The starting design is a nanobody that sits against a largely helical patch of phosphate import ATP-binding protein PstB 1.

Target sequence: MAKRLDLTDVNIYYGSFHAVADVSLAILPRSVTAFIGPSGCGKTTVLRTLNRMHEVIPGARVEGAVLLDDQDIYAPGIDPVGVRRAIGMVFQRPNPFPAMSIRNNVVAGLKLQGVRNRKVLDDTAESSLRGANLWDEVKDRLDKPGGGLSGGQQQRLCIARAIAVQPDVLLMDEPCSSLDPISTMAIEDLISELKQQYTIVIVTHNMQQAARVSDQTAFFNLEAVGKPGRLVEIASTEKIFSNPNQKATEDYISGRFG

Starting nanobody: QVQLVESGGGMVQPGGSLRLSCAASGFELEYYWMSWVRRAPGKGPEWVSVISMLLGKTSYADSVEGRFTISRDNAKNTLYLQMNSLKPEDTALYYCARSYFLFRLSAIAYWGQGTQVTVSS

Predicted complex (target, then binder):
Amino acid sequence: MAKRLDLTDVNIYYGSFHAVADVSLAILPRSVTAFIGPSGCGKTTVLRTLNRMHEVIPGARVEGAVLLDDQDIYAPGIDPVGVRRAIGMVFQRPNPFPAMSIRNNVVAGLKLQGVRNRKVLDDTAESSLRGANLWDEVKDRLDKPGGGLSGGQQQRLCIARAIAVQPDVLLMDEPCSSLDPISTMAIEDLISELKQQYTIVIVTHNMQQAARVSDQTAFFNLEAVGKPGRLVEIASTEKIFSNPNQKATEDYISGRFG
Amino acid sequence: QVQLVESGGGMVQPGGSLRLSCAASGFELEYYWMSWVRRAPGKGPEWVSVISMLLGKTSYADSVEGRFTISRDNAKNTLYLQMNSLKPEDTALYYCARSYFLFRLSAIAYWGQGTQVTVSS
């Protein structure tokens, strides 16, 4: 369960483009770490490197080390499918399988792993939907399509699907950016519960969200268009939002660009 | 019908060891999140340890990490808690539980009756 991530001298390229330079940081287990920064700063690129999702882009490569506890997820012979199972992703736009039932959305990952026992699948669906605070809203319609749910319900369905395969880490890419305030509060409360079982990394442009949900905050910045993004600082969220060490961080939080 | 029966409690001196057992019936414990929870005198319930369904991933409360080990025997449908280096503050009624979600006591669906562990000189 909840594992540590350690990045050492991570550099990320898309072909000849150096997207992110020299990132070193530790992501602590049973915590929420927020990545913040301006558009184009590389925060989403770094997030996707943590489960090798960036590899869907042709020409993408990573230098440096990314360890899940003590295992380099980029070591020769490592299966990327296994990495993405251990390190789950929740995307900005809810992406349920829209024609697939709510039940089958949740257990899709288990079925792909070869789990066929109907009782196990049904109990996992209930457990995961309860873990995503969605069960009571959908228990009477589990065989209905997932696409019929509201945006907030669809995002919680995607969280239920992610936790059903028992990852060690959950990555969340702006999970509330398309949600109303009530749904946003529900997801933030859920994140606070899930961190007791998972290591959570969230990318958000909403500094108030980062302040509410995270234990540590990493500020990424970009000196100029065309230059690589860099980690400016990481510290406790309280430190980052009250008295950061770097002027660039202070300027970003105060709404000033220096 | 789901039943959980704990056993193996008793009196032990500080630094001693005990192994608790939980016999499960009405379900196959391999397919569920299983927890140990304890209630010390005058205190509310405290989560101790969990083992995950199928994969058997384990986690522990900070107060017991390194001293307690949760395990299961799927053939006997039995959950275990090996308790080493016991301290007086480990004195509690220990429950076996089937839960929906790690670390959240409100997610516990079924409880046993408990087995008493007393650590004193």
């Amino acid at each position: 369960m909840a594992k540590r991530l350690d990045l050492t001298d991570v550099n990320i390229y898309y072909g000849s483009f150096h997207a992110v330079a020299d990132v070193s940081l530790a992501i602590l287990p049973r915590s929420v770490t927020a990545f913040i920064g301006p558009s184009g700063c590389g925060k989403t690129t770094v997030l996707r490197t943590l489960n090798r999702m960036h590899e869907v882009i042709p020409g993408a490569r990573v230098e440096g080390a990314v360890l899940l506890d003590d295992q380099d997820i980029y070591a020769p012979g490592i299966d990327p499918v296994g990495v993405r199972r251990a390190i789950g992703m929740v995307f900005q736009r809810p992406n349920p399988f829209p024609a697939m039932s709510i039940r089958n959305n949740v257990v899709a990952g288990l079925k792909l792993q070869g789990v066929r026992n109907r009782k196990v699948l049904d109990d996992t669906a209930e457990s995961s939907l309860r873990g995503a605070n969605l069960w009571d809203e959908v228990k009477d319609r589990l065989d209905k399509p997932g696409g019929g749910l509201s945006g907030g319900q669809q995002q919680r369905l995607c969280i239920a699907r992610a936790i059903a395969v028992q990852p060690d880490v959950l990555l969340m890419d702006e999970p509330c950016s398309s949600l109303d305030p009530i749904s946003t509060m529900a997801i933030e409360d859920l994140i606070s519960e899930l961190k007791q079982q998972y290591t959570i990394v969230i990318v958000t442009h909403n500094m108030q969200q980062a302040a509410r949900v995270s234990d540590q905050t990493a500020f990424f910045n970009l000196e100029a268009v065309g230059k690589p993004g860099r980690l400016v600082e990481i510290a406790s969220t309280e430190k980052i939002f009250s008295n950061p060490n770097q002027k660039a961080t202070e300027d970003y939080i105060s709404g000033r660009f220096g | 019908q789901v039943q959980l029966v704990e056993s193996g409690g008793g009196m032990v001196q500080p630094g001693g060891s005990l192994r608790l057992s939980c016999a499960a019936s009405g379900f196959e414990l391999e397919y569920y999140w299983m927890s140990w929870v304890r209630r010390a005198p005058g205190k509310g319930p405290e989560w101790v340890s969990v083992i995950s369904m199928l994969l058997g991933k384990t986690s522990y409360a900070d107060s017991v990490e390194g001293r307690f080990t949760i395990s299961r025997d799927n053939a006997k449908n039995t959950l275990y808690l090996q308790m080493n280096s016991l301290k007086p503050e480990d004195t509690a009624l220990y429950y076996c539980a089937r839960s929906y979600f790690l670390f959240r006591l409100s997610a516990i669906a079924y409880w046993g009756q408990g087995t008493q562990v007393t650590v004193s000189s």

Residues are numbered sequentially along each chain, without an antibody numbering scheme. The binder's CDR1 loop rests against target V120 and D123, CDR2 gathers around target Q166, and CDR3 reaches between target R130 and Q197. Nothing here has been measured: the structures and all effects on binding are computed predictions. Each step makes one or two replacements in the baseline, the best design so far.

## Step 1: Position 52

Binder S52, in CDR2, hydrogen-bonds to target Q166. What does S to L at position 52 do?

Result: The replacement is predicted to be harmful and is dropped. No reliable pose emerges, perhaps because leucine removes the hydroxyl and crowds a polar contact.

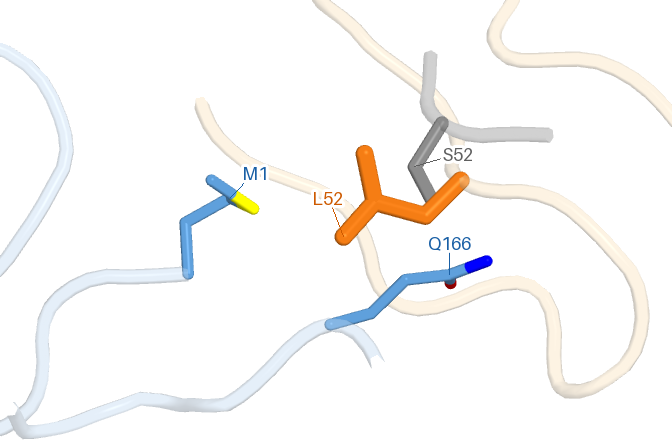
S to L at position 52 near target M1 and Q166, with the old side chain gray, the new one orange and target residues blue. Here and below, any dashes link polar atoms that lie close in one sampled model; the description keeps to bonds found in a majority of the models.

## Step 2: Position 104

In CDR3, binder R104 forms a salt bridge with target E193 and hydrogen-bonds to target N133 and the R130 backbone. How does R to Y at position 104 fare?

Result: It is predicted to weaken binding, so R104 stays. The pose is uncertain, but tyrosine's lack of a positive charge for E193 is a likely cause.

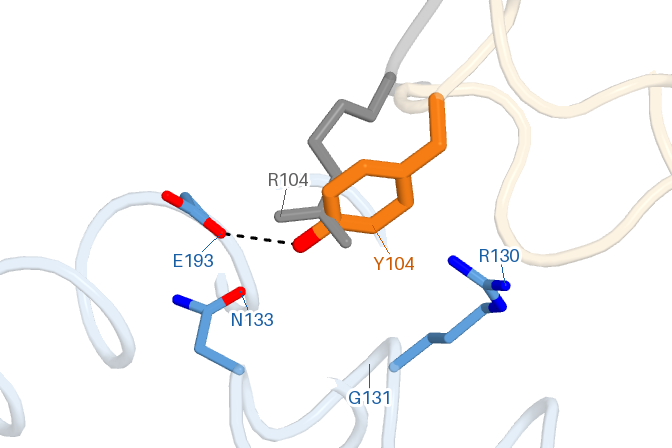
R to Y at position 104, with target R130, G131, N133 and E193.

## Step 3: Positions 33 and 55

Binder W33 (CDR1) lies against target M1 and Q166, and binder L55 (CDR2) also touches Q166. What follows from W to Y at position 33 with L to K at position 55?

Result: The pair is predicted to be harmful, and the baseline stands. The variant cannot be placed confidently; the smaller ring, the new charge or both could be responsible.

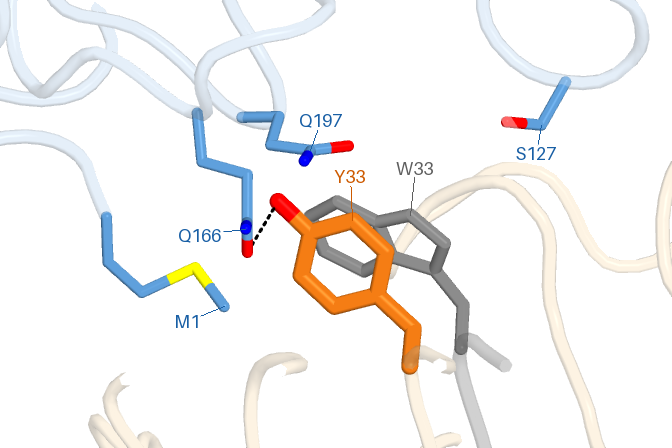
W to Y at position 33, with target M1, S127, Q166 and Q197.

## Step 4: Position 53

Binder M53, in CDR2, hydrogen-bonds through its backbone to target Q166. What about M to L at position 53?

Result: This is predicted to be harmless but no real gain, so M53 remains. Leucine keeps the backbone bond, which probably explains the tolerance. Elsewhere, binder E65 gains a salt bridge with target R30.

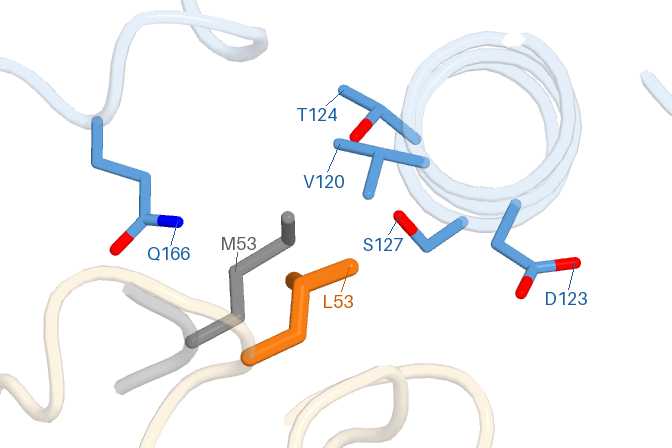
M to L at position 53, with target V120, D123, T124, S127 and Q166.

## Step 5: Positions 103 and 104

In CDR3, binder F103 rests on target Q197, while R104 engages target R130, N133 and E193. What happens with F to L at position 103 and R to M at position 104?

Result: Together they are predicted to weaken binding, and neither is kept. No dependable pose is found. Losing arginine's polar contacts would fit step 2, though position 103 may contribute.

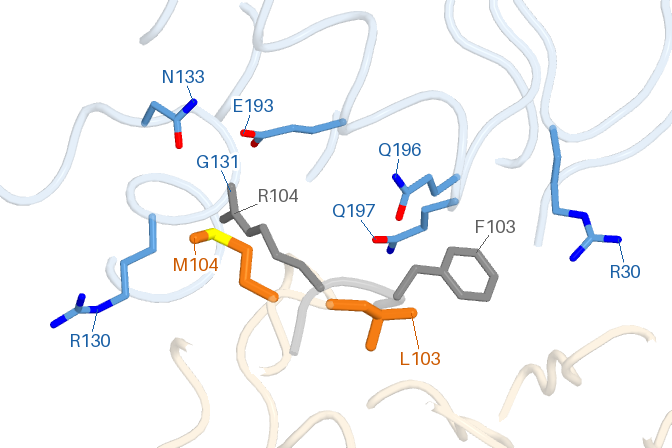
F to L at position 103 and R to M at position 104, overlaid on the baseline pose near target R130, N133, E193 and Q197.

## Step 6: Position 57

Binder K57, in CDR2, touches target M1, bonds to the target's Q166 backbone and pairs with its D168. What does K to Y at position 57 bring?

Result: The replacement is predicted to be harmful, so lysine stays. The binder's placement becomes unclear, plausibly because a neutral ring cannot supply the salt bridge.

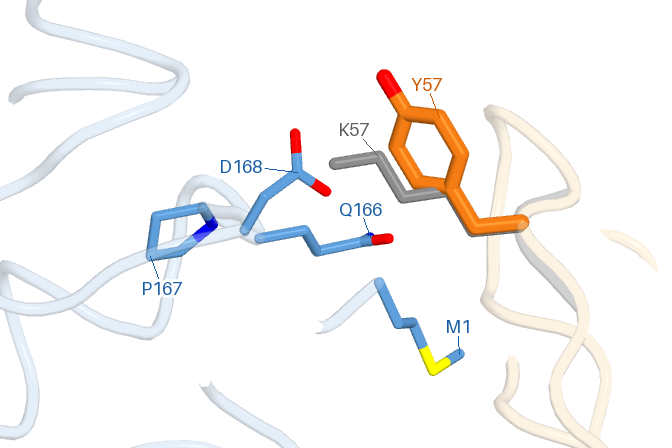
K to Y at position 57, overlaid on the baseline pose near target M1, Q166, P167 and D168.

## Step 7: Positions 55 and 101

Binder L55 touches target Q166, and F101 in CDR3 nestles among target G131, L194, Q197 and Y198. How do L to W at position 55 and F to T at position 101 fare?

Result: They are predicted to weaken binding and are discarded. There is no trustworthy pose to inspect. Threonine may underfill the space phenylalanine occupies, or tryptophan may crowd Q166.

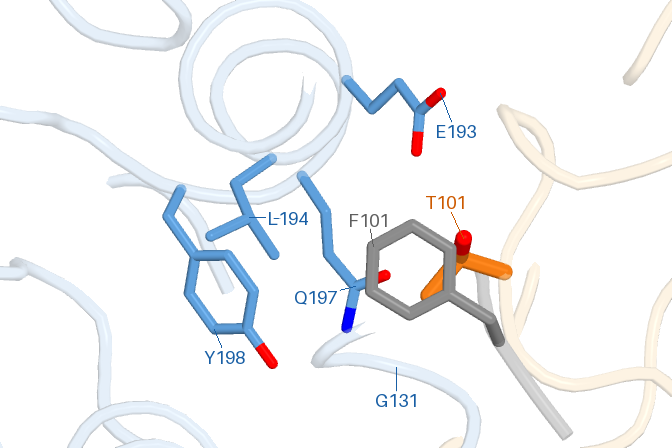
F to T at position 101, with target G131, E193, L194, Q197 and Y198.

## Step 8: Positions 100 and 107

In CDR3, binder Y100 leans on target R130, while binder A107 has no lasting target contact. What comes of Y to H at position 100 with A to L at position 107?

Result: The pair is predicted to be helpful and enters the baseline. H100 touches target S127 and hydrogen-bonds to its backbone, while L107 lies against R130. The bridge from binder E65 to target R30 also appears. Adding a polar contact while keeping R130 covered may explain the gain, though neither replacement is tested alone.

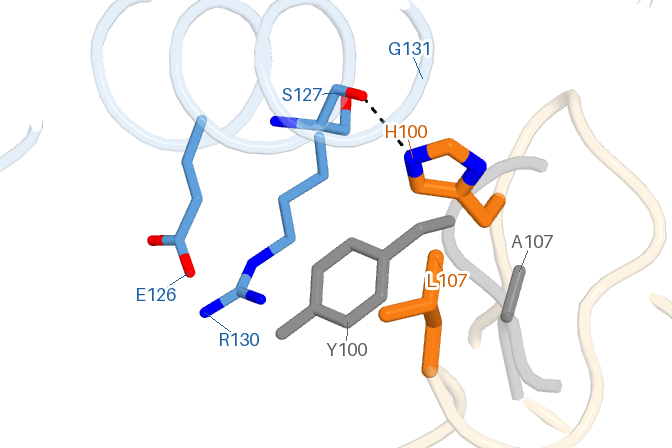
Y to H at position 100 and A to L at position 107, with target E126, S127, R130 and G131.

## Step 9: Position 32

Binder Y32, in CDR1, sits against target D123 and hydrogen-bonds to it. What does Y to W at position 32 do?

Result: It is predicted to be very harmful, and Y32 stays. No convincing pose forms, suggesting that the bulkier ring fits poorly or cannot stand in for tyrosine's hydroxyl.

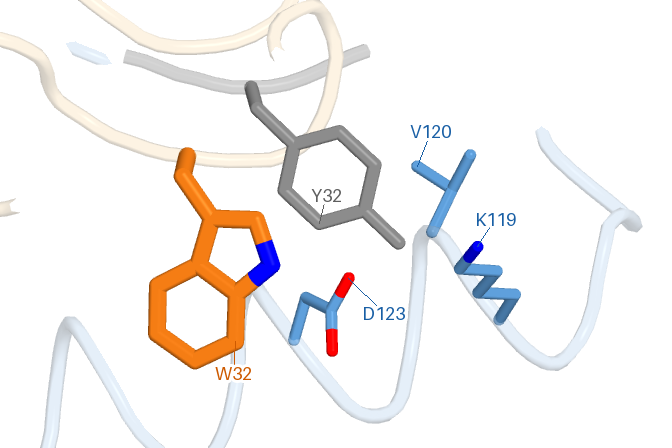
Y to W at position 32, with target K119, V120 and D123.

## Step 10: Position 103

Binder F103 lays its ring against target Q197. How does F to Q at position 103 turn out?

Result: Glutamine is predicted to strengthen binding and is carried forward. It touches target Q196 and hydrogen-bonds to that residue's backbone. This polar helix end seems to reward hydrogen bonding more than hydrophobic bulk.

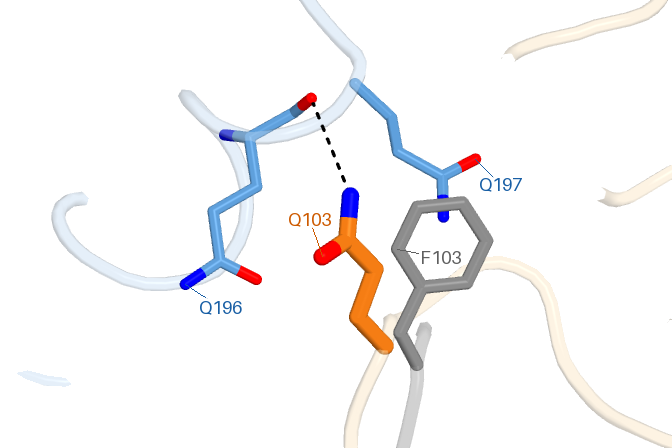
F to Q at position 103, with target Q196 and Q197.

## Step 11: Positions 53 and 102

Binder M53 has its backbone bond to target Q166, and L102 in CDR3 contacts target G131, E193 and L194. What about M to H at position 53 with L to G at position 102?

Result: The combination is predicted to be helpful and joins the baseline. H53 keeps the backbone bond, adds a side-chain bond to Q166 and touches target T124, while G102 only grazes target Q197. Binder W33 trades its Q166 contact for a hydrogen bond to target S127, and binder H100 now bonds to S127 through its own backbone and touches target R130. Histidine's polarity may help, or glycine may let CDR3 settle differently; their shares cannot be separated.

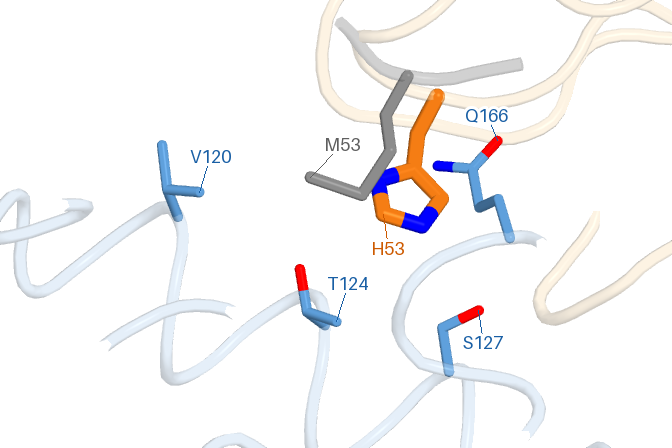
M to H at position 53, with target V120, T124, S127 and Q166.

## Step 12: Positions 33 and 101

Binder W33 touches target M1 and bonds to S127, while binder F101 now sits among target S127, G131, I163, L194, Q197 and Y198. What follows from W to V at position 33 and F to A at position 101?

Result: They are predicted to weaken binding greatly, so the baseline holds. V33 touches target Q166, A101 merely brushes Q197, and binder S52 and H53 lose their side-chain bonds to Q166. Shrinking both aromatics probably hollows out the interface, although either could dominate.

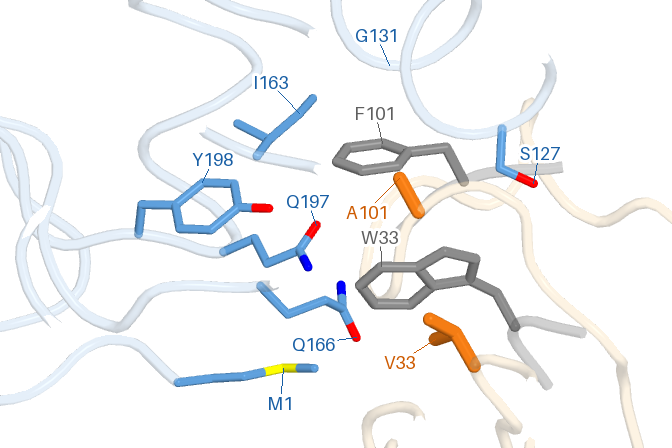
W to V at position 33 and F to A at position 101, with target M1, S127, G131, I163, Q166, Q197 and Y198.

## Step 13: Position 103

In the current baseline, binder Q103 rests against target Q196 and Q197. What does Q to G at position 103 do?

Result: Glycine is predicted to be helpful and is kept. Its backbone hydrogen-bonds to Q196 and Q197, and binder framework residue W47 gains contact with Q196. Having no side chain probably lets the loop approach more closely.

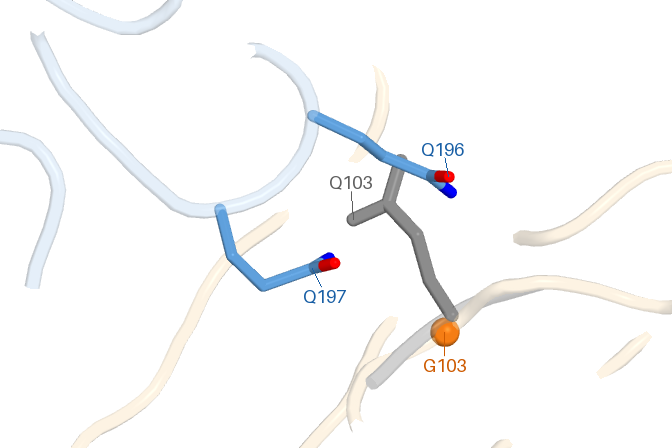
Q to G at position 103, with target Q196 and Q197.

## Step 14: Position 100

Binder H100 makes a backbone hydrogen bond to target S127 and leans on target R130. How does H to K at position 100 fare?

Result: Lysine is predicted to be harmful, so histidine stays. K100 retains those contacts but brings a positive charge close to R130, making repulsion a likely cause. Binder G103 also loses its bond to target Q197.

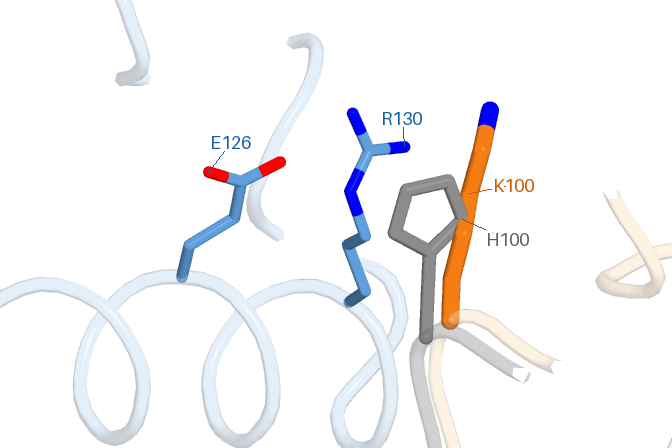
H to K at position 100, with target E126 and R130.

## What this target wants

The best design is the baseline from step 13, carrying H53, H100, G102, G103 and L107. It has a confidently modelled interface and is predicted to bind far better than the start.

Final nanobody: QVQLVESGGGMVQPGGSLRLSCAASGFELEYYWMSWVRRAPGKGPEWVSVISHLLGKTSYADSVEGRFTISRDNAKNTLYLQMNSLKPEDTALYYCARSHFGGRLSLIAYWGQGTQVTVSS

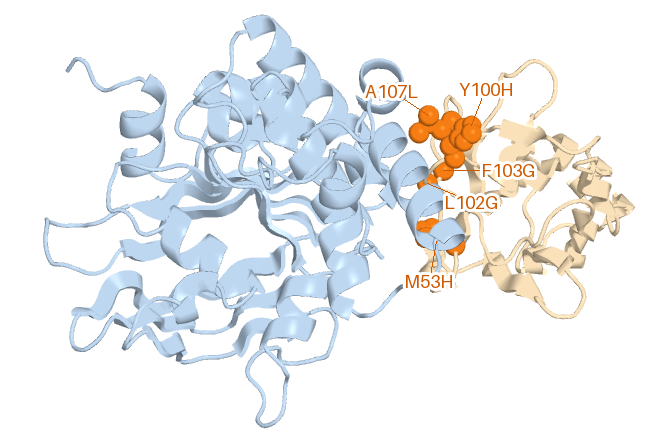
The final complex, with the target pale blue, the binder pale orange and side chains that differ from the start as orange spheres.

The predictions favor an aromatic core of binder W33 and F101, the latter reaching target I163, L194 and Y198, although both are only tested in paired replacements. Around it they favor complementary charges, with binder K57 facing target D168 and binder R104 facing target E193. They also favor hydrogen-bonding side chains: binder Y32 near target K119 and D123, and a small S52 beside target Q166, joined there by binder H53.

In CDR3, the predictions prefer glycine at position 103, where the backbone does the bonding. Binder H100 with L107, and H53 with G102, are supported as pairs. The changes to avoid are shrinking the core aromatics, removing the charge at 57 or 104, adding bulk at 32 or 52, and placing a positive charge at 100 beside target R130.